Nanobody substitutions against an Sm domain-containing protein

The target is an Sm domain-containing protein from Trichonephila clavata: MSATVDNVPIVNPRPFLRSLVGKWVIMKLKWGLTLKGRLVISDQYVNIQLDLVEIYDGETLLSHTHTILIRCNSMVYIHELHDEECEKIVSNWQSRGEFHEIQQQG

The starting nanobody, numbered sequentially along its chain, is: QVQLQESGGGLVQAGGSLRLSCAASAASVTFLNMGWYRQAPGKERAAAAAAGRAGTTYAADSVKGRFTISRDNAKNTVYLQMNSLKPEDTAVYYCAALDRSARGYNHWGQGTQVTVSS

Folding the sequences together gives this model.
Amino acid sequence: MSATVDNVPIVNPRPFLRSLVGKWVIMKLKWGLTLKGRLVISDQYVNIQLDLVEIYDGETLLSHTHTILIRCNSMVYIHELHDEECEKIVSNWQSRGEFHEIQQQG
Amino acid sequence: QVQLQESGGGLVQAGGSLRLSCAASAASVTFLNMGWYRQAPGKERAAAAAAGRAGTTYAADSVKGRFTISRDNAKNTVYLQMNSLKPEDTAVYYCAALDRSARGYNHWGQGTQVTVSS
């Protein structure tokens, strides 16, 4: 069990993390990188899954991936993104041709 | 529940202009993005342009510089000003809206025909 309580509680009570499911989030990792993406699943014991993810070093976009699984103990903090940041991420995915409609394409 | 109503399509000569409008029926619903997809005969539907609630815009390379998207958040309405129209722009234009929590555009209009004659 990691005592991951640097200067901010990383693992808050389960209700907070669950309240972020379905939302666009920014997550700081212990090794310094930042993830921005949509929180899909938190199993609250081991893993957090994001989709439509951009990976940053500071302000620099390093890479992107449709899905990433992060161990819960790798997280320093997580919080919801503002609309402007969400729109930028969506725009980036659209320009890559990889932000597809979900209108039940079958 | 939410309905999107397009208007402004029609027949225009190449080089002409049209302005499309799309209003959402539930003004209290907040969408992250609203925009336009288009589908030409025999082709797959493709994104043309989109505007975010906070002002971010997207336009496909094929329409950059010719199409301008704008959005009125209070009216939950998005507009597409189409200038310098080409026969290749002929398509059914569909309004689309993106819920903040969705992975892709999940609200769609019925479409409006735009026909550009040479």

Every structure and outcome here is computed by a prediction model, and none is confirmed by experiment.

What does T56→V do in the binder's CDR2? Prediction: The substitution is helpful. Threonine hydrogen-bonds to the target's E87 through both backbone and side chain. Valine keeps the backbone bond and the packing against E87, and adds contact with the target's K88. The aliphatic stems of these charged residues may suit a methyl group better than a hydroxyl. This variant becomes the parent sequence.

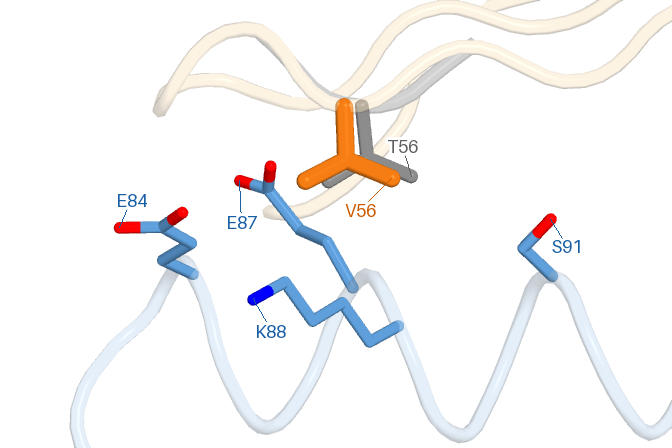
T56→V is shown with the old side chain in gray, the new one in orange, and target residues E84, E87, K88 and S91 in blue. These views use one predicted model apiece and draw its polar contacts as dashes; some don't hold up in repeat predictions, and the text doesn't count them.

How does G104→A fare in CDR3? Prediction: It is harmless, scoring about level with the parent sequence. Glycine only grazes the target's F99, H100 and I102. Alanine rests against I102, but the binder's N106 loses its own contact with that residue, so the changes may cancel. Glycine stays.

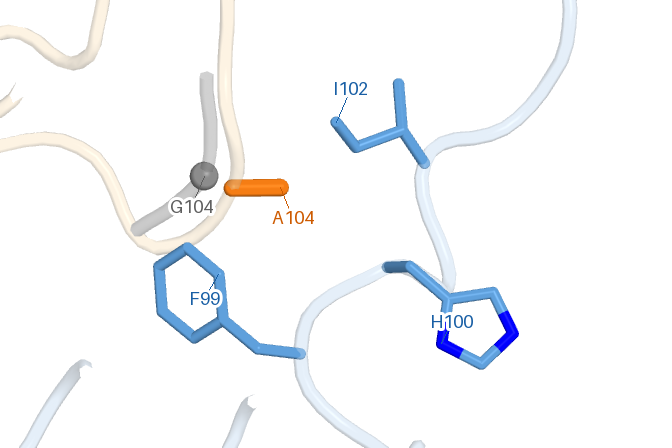
G104→A is shown with target residues F99, H100 and I102.

What follows from Y58→L in CDR2? Prediction: The variant is far less likely to bind. Tyrosine lies against Q94 and S95 on a target helix, and with leucine the model cannot place the binder reliably. A shorter, branched side chain probably cannot replace the ring's broad face. Tyrosine is retained.

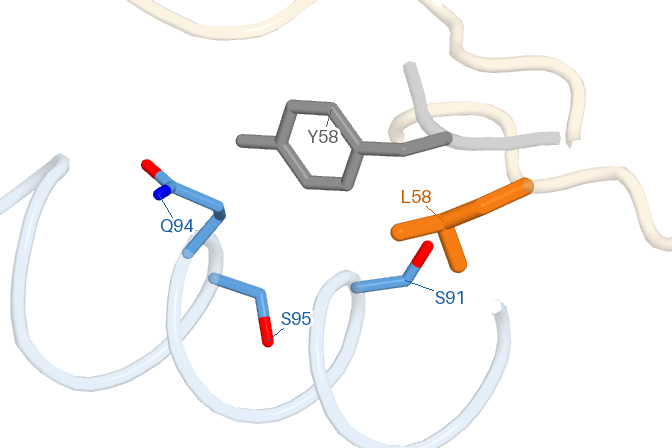
Y58→L is shown with target residues S91, Q94 and S95.

How does the interface respond to L32→K in CDR1? Prediction: The variant is greatly inferior by the score. Leucine nestles against the target's D83, C86 and E87. Lysine instead forms a salt bridge with D83, while the binder's R100 loses its own bridge to D83 and its hydrogen bonds to the target's W24 and L81. The binder's V56 gains contact with the target's E84, but the new charge seems to cost both nonpolar packing and an established network. Leucine stays.

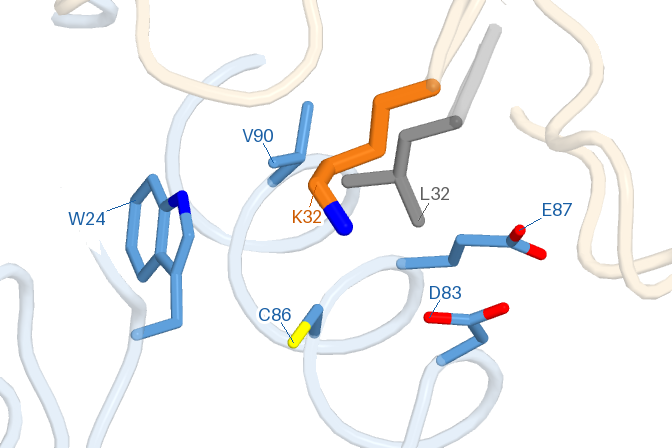
L32→K is shown with target residues W24, D83, C86, E87 and V90.

What is the effect of R100→H in CDR3? Prediction: The variant is expected to bind worse. Arginine makes salt bridges with the target's E80 and D83, a hydrogen bond to the backbone of L81, and a bond from its own backbone to W24. Histidine keeps the W24 bond and hydrogen-bonds to D83. Shorter and mostly uncharged, it appears unable to span both acids, and it is not kept.

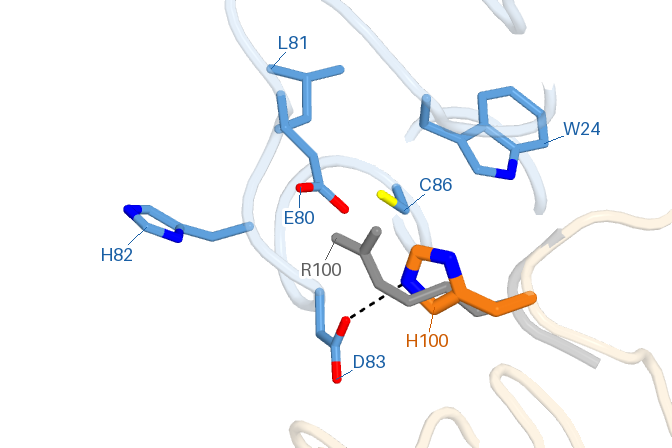
R100→H is shown with target residues W24, E80, L81 and D83.

What about L32→E in CDR1? Prediction: This substitution is very harmful. Leucine's fit against the target's D83, C86 and E87 gives way to an uncertain placement of the whole binder. Glutamate may be repelled by the two acids, but lysine also fares badly, so losing nonpolar packing is the likelier common cause. The parent sequence is unchanged.

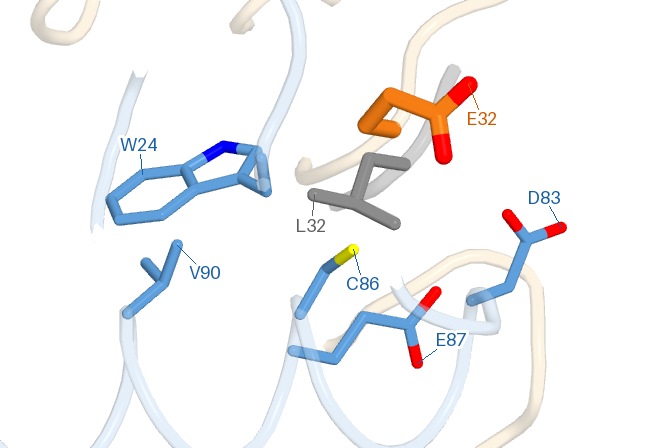
L32→E is shown with target residues D83, C86, E87 and V90.

How do G52→Y in CDR2 and N106→T in CDR3 act together? Prediction: By the model, the variant is much less likely to bind. In the parent sequence, G52 just brushes the target's E87 and N106 leans on its I102. The variant has no dependable binding position and is dropped. A ring replacing glycine could crowd the target helix, though neither substitution is tested alone.

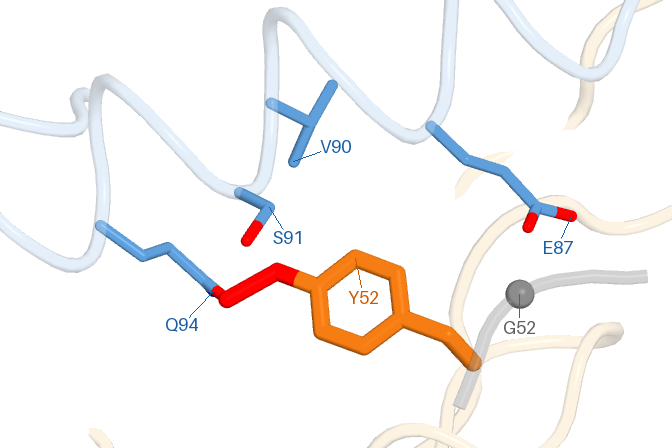
G52→Y is shown with target residues E87, V90, S91 and Q94.

What does A102→P do in CDR3? Prediction: It is strongly harmful. Alanine lightly touches the target's W24, R38 and I102, and proline only skims R38. The binder's V56 gains contact with the target's E84, but its R53 loses a salt bridge to the target's D83, and its R100 loses the bond to L81. Proline's rigid backbone may reshape the loop and shift the binder. Alanine remains.

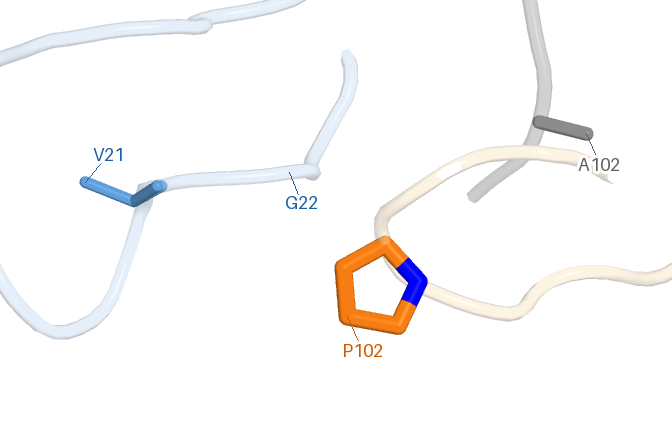
A102→P is shown with target residues V21 and G22, with the old binder laid onto the new pose.

How does S101→K fare in CDR3? Prediction: The variant is inferior by the score. Serine and lysine both hydrogen-bond to the target's R38 through their backbone, so the contacts do not explain the decline. A positive charge near that arginine may be unfavorable. The substitution is set aside.

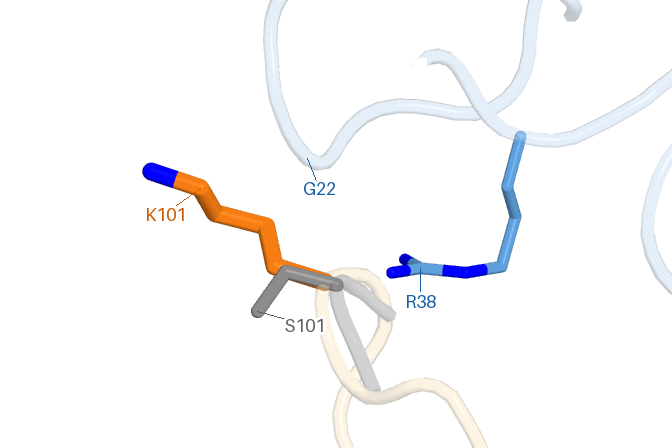
S101→K is shown with target residues G22 and R38.

What comes of pairing Y58→W in CDR2 with L98→I in CDR3? Prediction: The variant is modelled to bind far worse. Y58 normally covers the target's Q94 and S95, while L98 meets its hydrophobic V90 and F99. With both replaced, no convincing complex emerges. Each substitution keeps the chemical class but alters the shape, which suggests a close fit at one or both sites. Neither is kept.

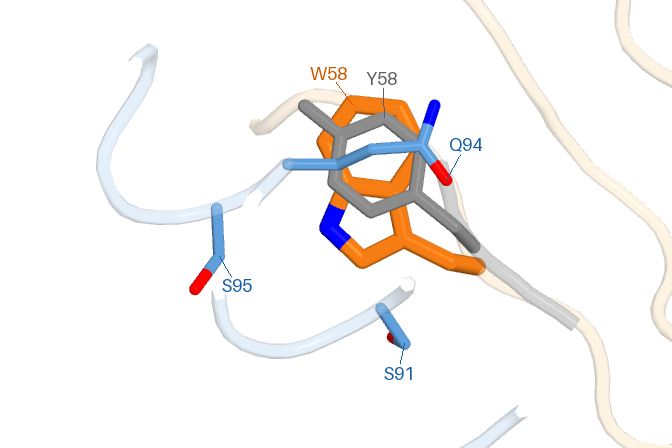
Y58→W is shown with target residues S91, Q94 and S95, with the variant laid onto the parent's pose.

What happens with G52→R in CDR2 plus R100→K in CDR3? Prediction: The pair is very harmful. G52 lies near the target's E87 and R100 bridges its E80 and D83, so positive side chains look plausible at both sites, yet the model settles on no clear arrangement. Arginine may be too bulky at 52, or lysine may lack arginine's hydrogen-bonding reach at 100. The two effects cannot be separated, and the parent sequence stands.

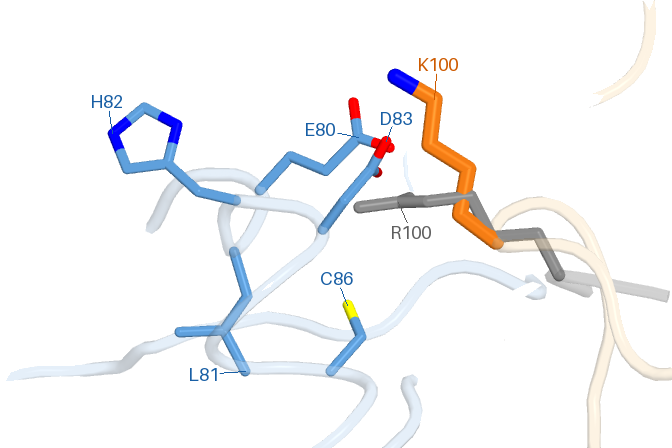
R100→K is shown with target residues E80, L81, D83 and C86.

How does V56→T in CDR2 combine with Y105→F in CDR3? Prediction: By the score, the variant is far inferior. The binder adopts a different pose. Position 56 leaves the target's E87 and K88 for its V5 and D6, and position 105 leaves Q94, F99 and I102 for F16, L17, M75, Y77 and I78. The starting design holds the original site with T56, which points to Y105→F. The tyrosine hydroxyl, a likely partner for Q94, may help fix the pose. Both substitutions are discarded.

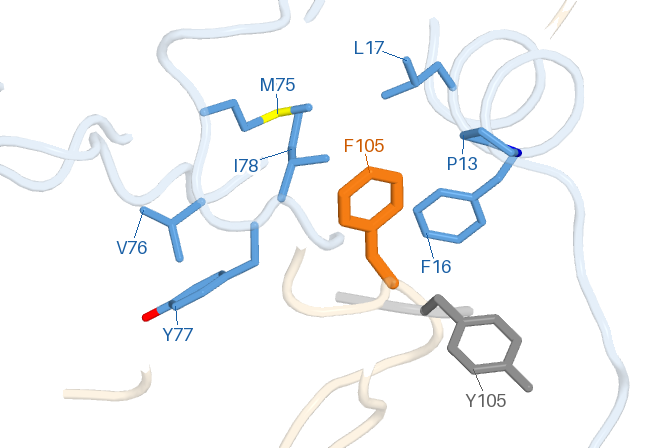
Y105→F is shown with target residues F16, L17, M75, Y77 and I78, with the old binder laid onto the new pose.

What do G55→Y in CDR2 and N106→S in CDR3 do together? Prediction: Binding becomes much less likely, by the model. In the parent sequence, the backbone of G55 hydrogen-bonds to the target's E87, and N106 touches its I102. The variant cannot be positioned with confidence and is not adopted. Tyrosine could disrupt the CDR2 turn around E87, although this pair does not isolate that effect.

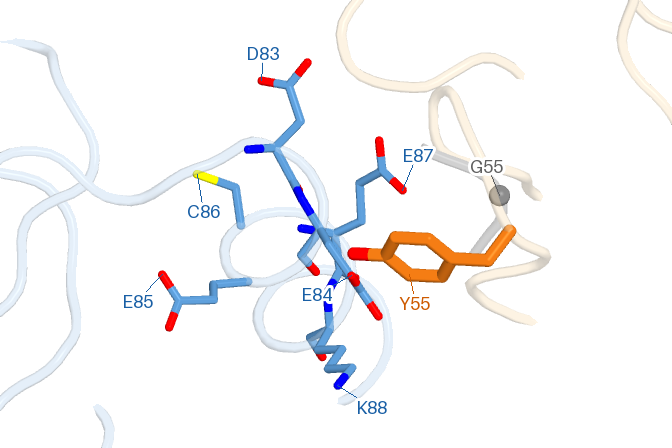
G55→Y is shown with target residues D83, E84, E87 and K88, with the variant laid onto the parent's pose.

What is the effect of S101→I in CDR3? Prediction: The variant is expected to bind worse. Isoleucine preserves serine's backbone bond to the target's R38 and adds packing against its G22. These contacts give no clear reason for the decline, though a branched hydrophobic group may suit this polar edge poorly. Serine stays.

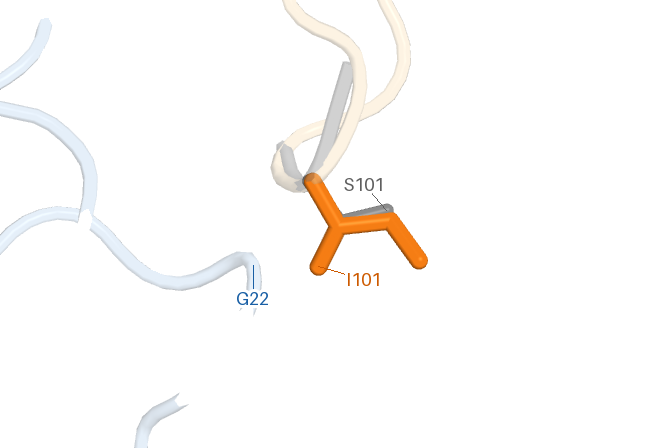
S101→I is shown with target residue G22.

How does G104→L fare in CDR3? Prediction: It is harmful. Leucine presses against the target's F99 and E101, where glycine makes little contact. Meanwhile the binder's framework R45 loses its salt bridge to E101, and its Y105 and N106 lose their backbone bond and packing, respectively, with the target's I102. Since alanine is tolerated, leucine probably takes up too much room. Glycine is retained.

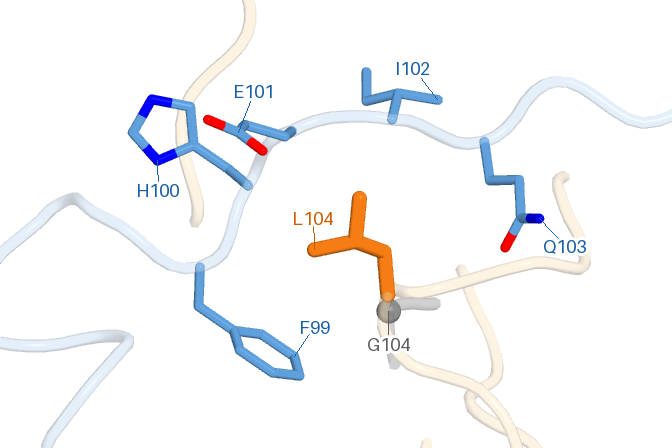
G104→L is shown with target residues F99, H100, E101 and I102.

What follows from R103→L in CDR3? Prediction: This variant is inferior by the score. Arginine sits close to the like charge of the target's R38, but it also packs against R38 and I102 and forms a salt bridge with D51. Leucine keeps only the R38 packing. The lost contacts seem to outweigh any relief from repulsion, and arginine stays.

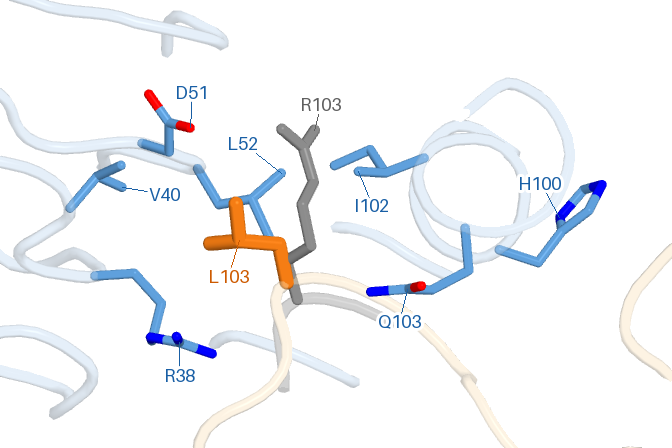
R103→L is shown with target residues R38, D51 and I102.

What about Y58→R in CDR2 with R100→G in CDR3? Prediction: The variant is computed to bind far worse, with no trustworthy placement. It removes both the ring that covers the target's Q94 and S95 and the side chain that links its E80, L81 and D83. Each position is sensitive to single substitutions, so either could be responsible. Neither goes forward.

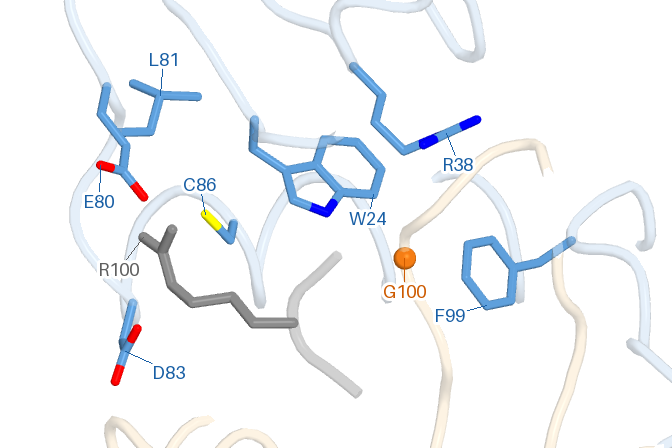
R100→G is shown with target residues W24, E80, L81 and D83, with the variant laid onto the parent's pose.

How do S101→N and N106→S act together in CDR3? Prediction: The variant is superior by the score. Asparagine at 101 keeps the backbone bond to the target's R38 and adds packing against its K23. Serine at 106 gives up the contact with the target's I102 and finds no lasting replacement. A compact, neutral polar group may suit 101 better than lysine or isoleucine, but the gain cannot be assigned to either substitution alone. Both enter the parent sequence.

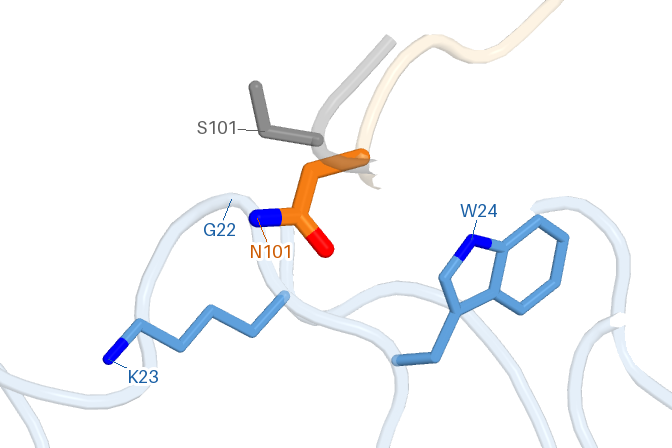
S101→N is shown with target residues G22, K23 and W24.

What does R100→L do in CDR3? Prediction: It is severely harmful. Arginine's salt bridges to the target's E80 and D83 and its hydrogen bonds to W24 and L81 all disappear, leaving leucine in glancing contact with D83. As with histidine, this suggests that the acidic site needs a long, positively charged partner. Arginine is kept.

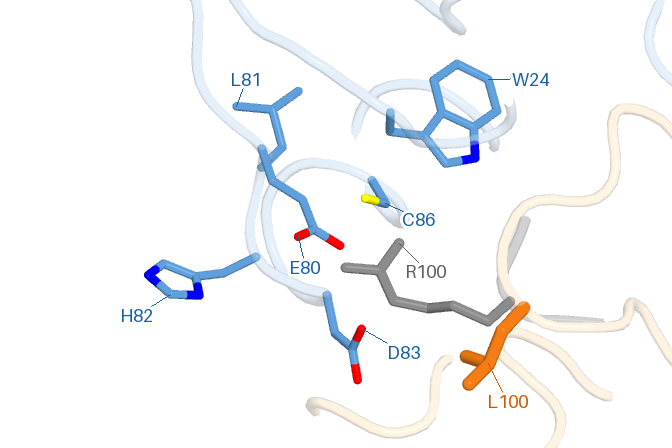
R100→L is shown with target residues W24, E80, L81 and D83.

The best design carries T56→V, S101→N and N106→S. It is predicted to bind better than the starting nanobody, with moderate confidence in the modelled interface. Its sequence is: QVQLQESGGGLVQAGGSLRLSCAASAASVTFLNMGWYRQAPGKERAAAAAAGRAGVTYAADSVKGRFTISRDNAKNTVYLQMNSLKPEDTAVYYCAALDRNARGYSHWGQGTQVTVSS

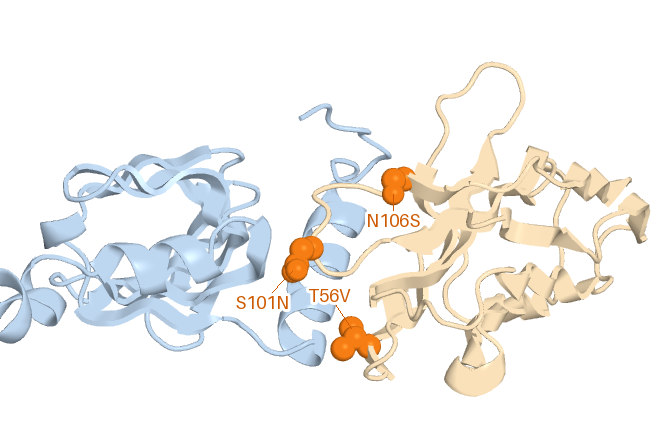
The final complex is shown with the target in pale blue, the binder in pale orange, and side chains that differ from the start as orange spheres.

The predictions favor a binder that grips the target's acidic patch with arginines. The binder's R100 links the target's E80, L81 and D83, and its R103 pairs with the target's D51. Its R53 also reaches D83, though that position is untested. Along the target helix, the model prefers nonpolar L32 against C86 and its neighbors, V56 against E87 and K88, and aromatic Y58 against Q94 and S95, with the CDR2 backbone bonded to E87. The binder's L98 and Y105 cover the target's V90, Q94 and F99, and Y105 appears to need its hydroxyl.

Elsewhere on the binder, the predictions favor glycine or alanine at 104, and asparagine at 101 together with serine at 106. Glycine is the cautious choice at 52 and 55, although bulky replacements there are seen only in paired substitutions. The model disfavors either charge at 32, leucine at 58, 103 or 104, lysine or isoleucine at 101, proline at 102, and every tested replacement for R100.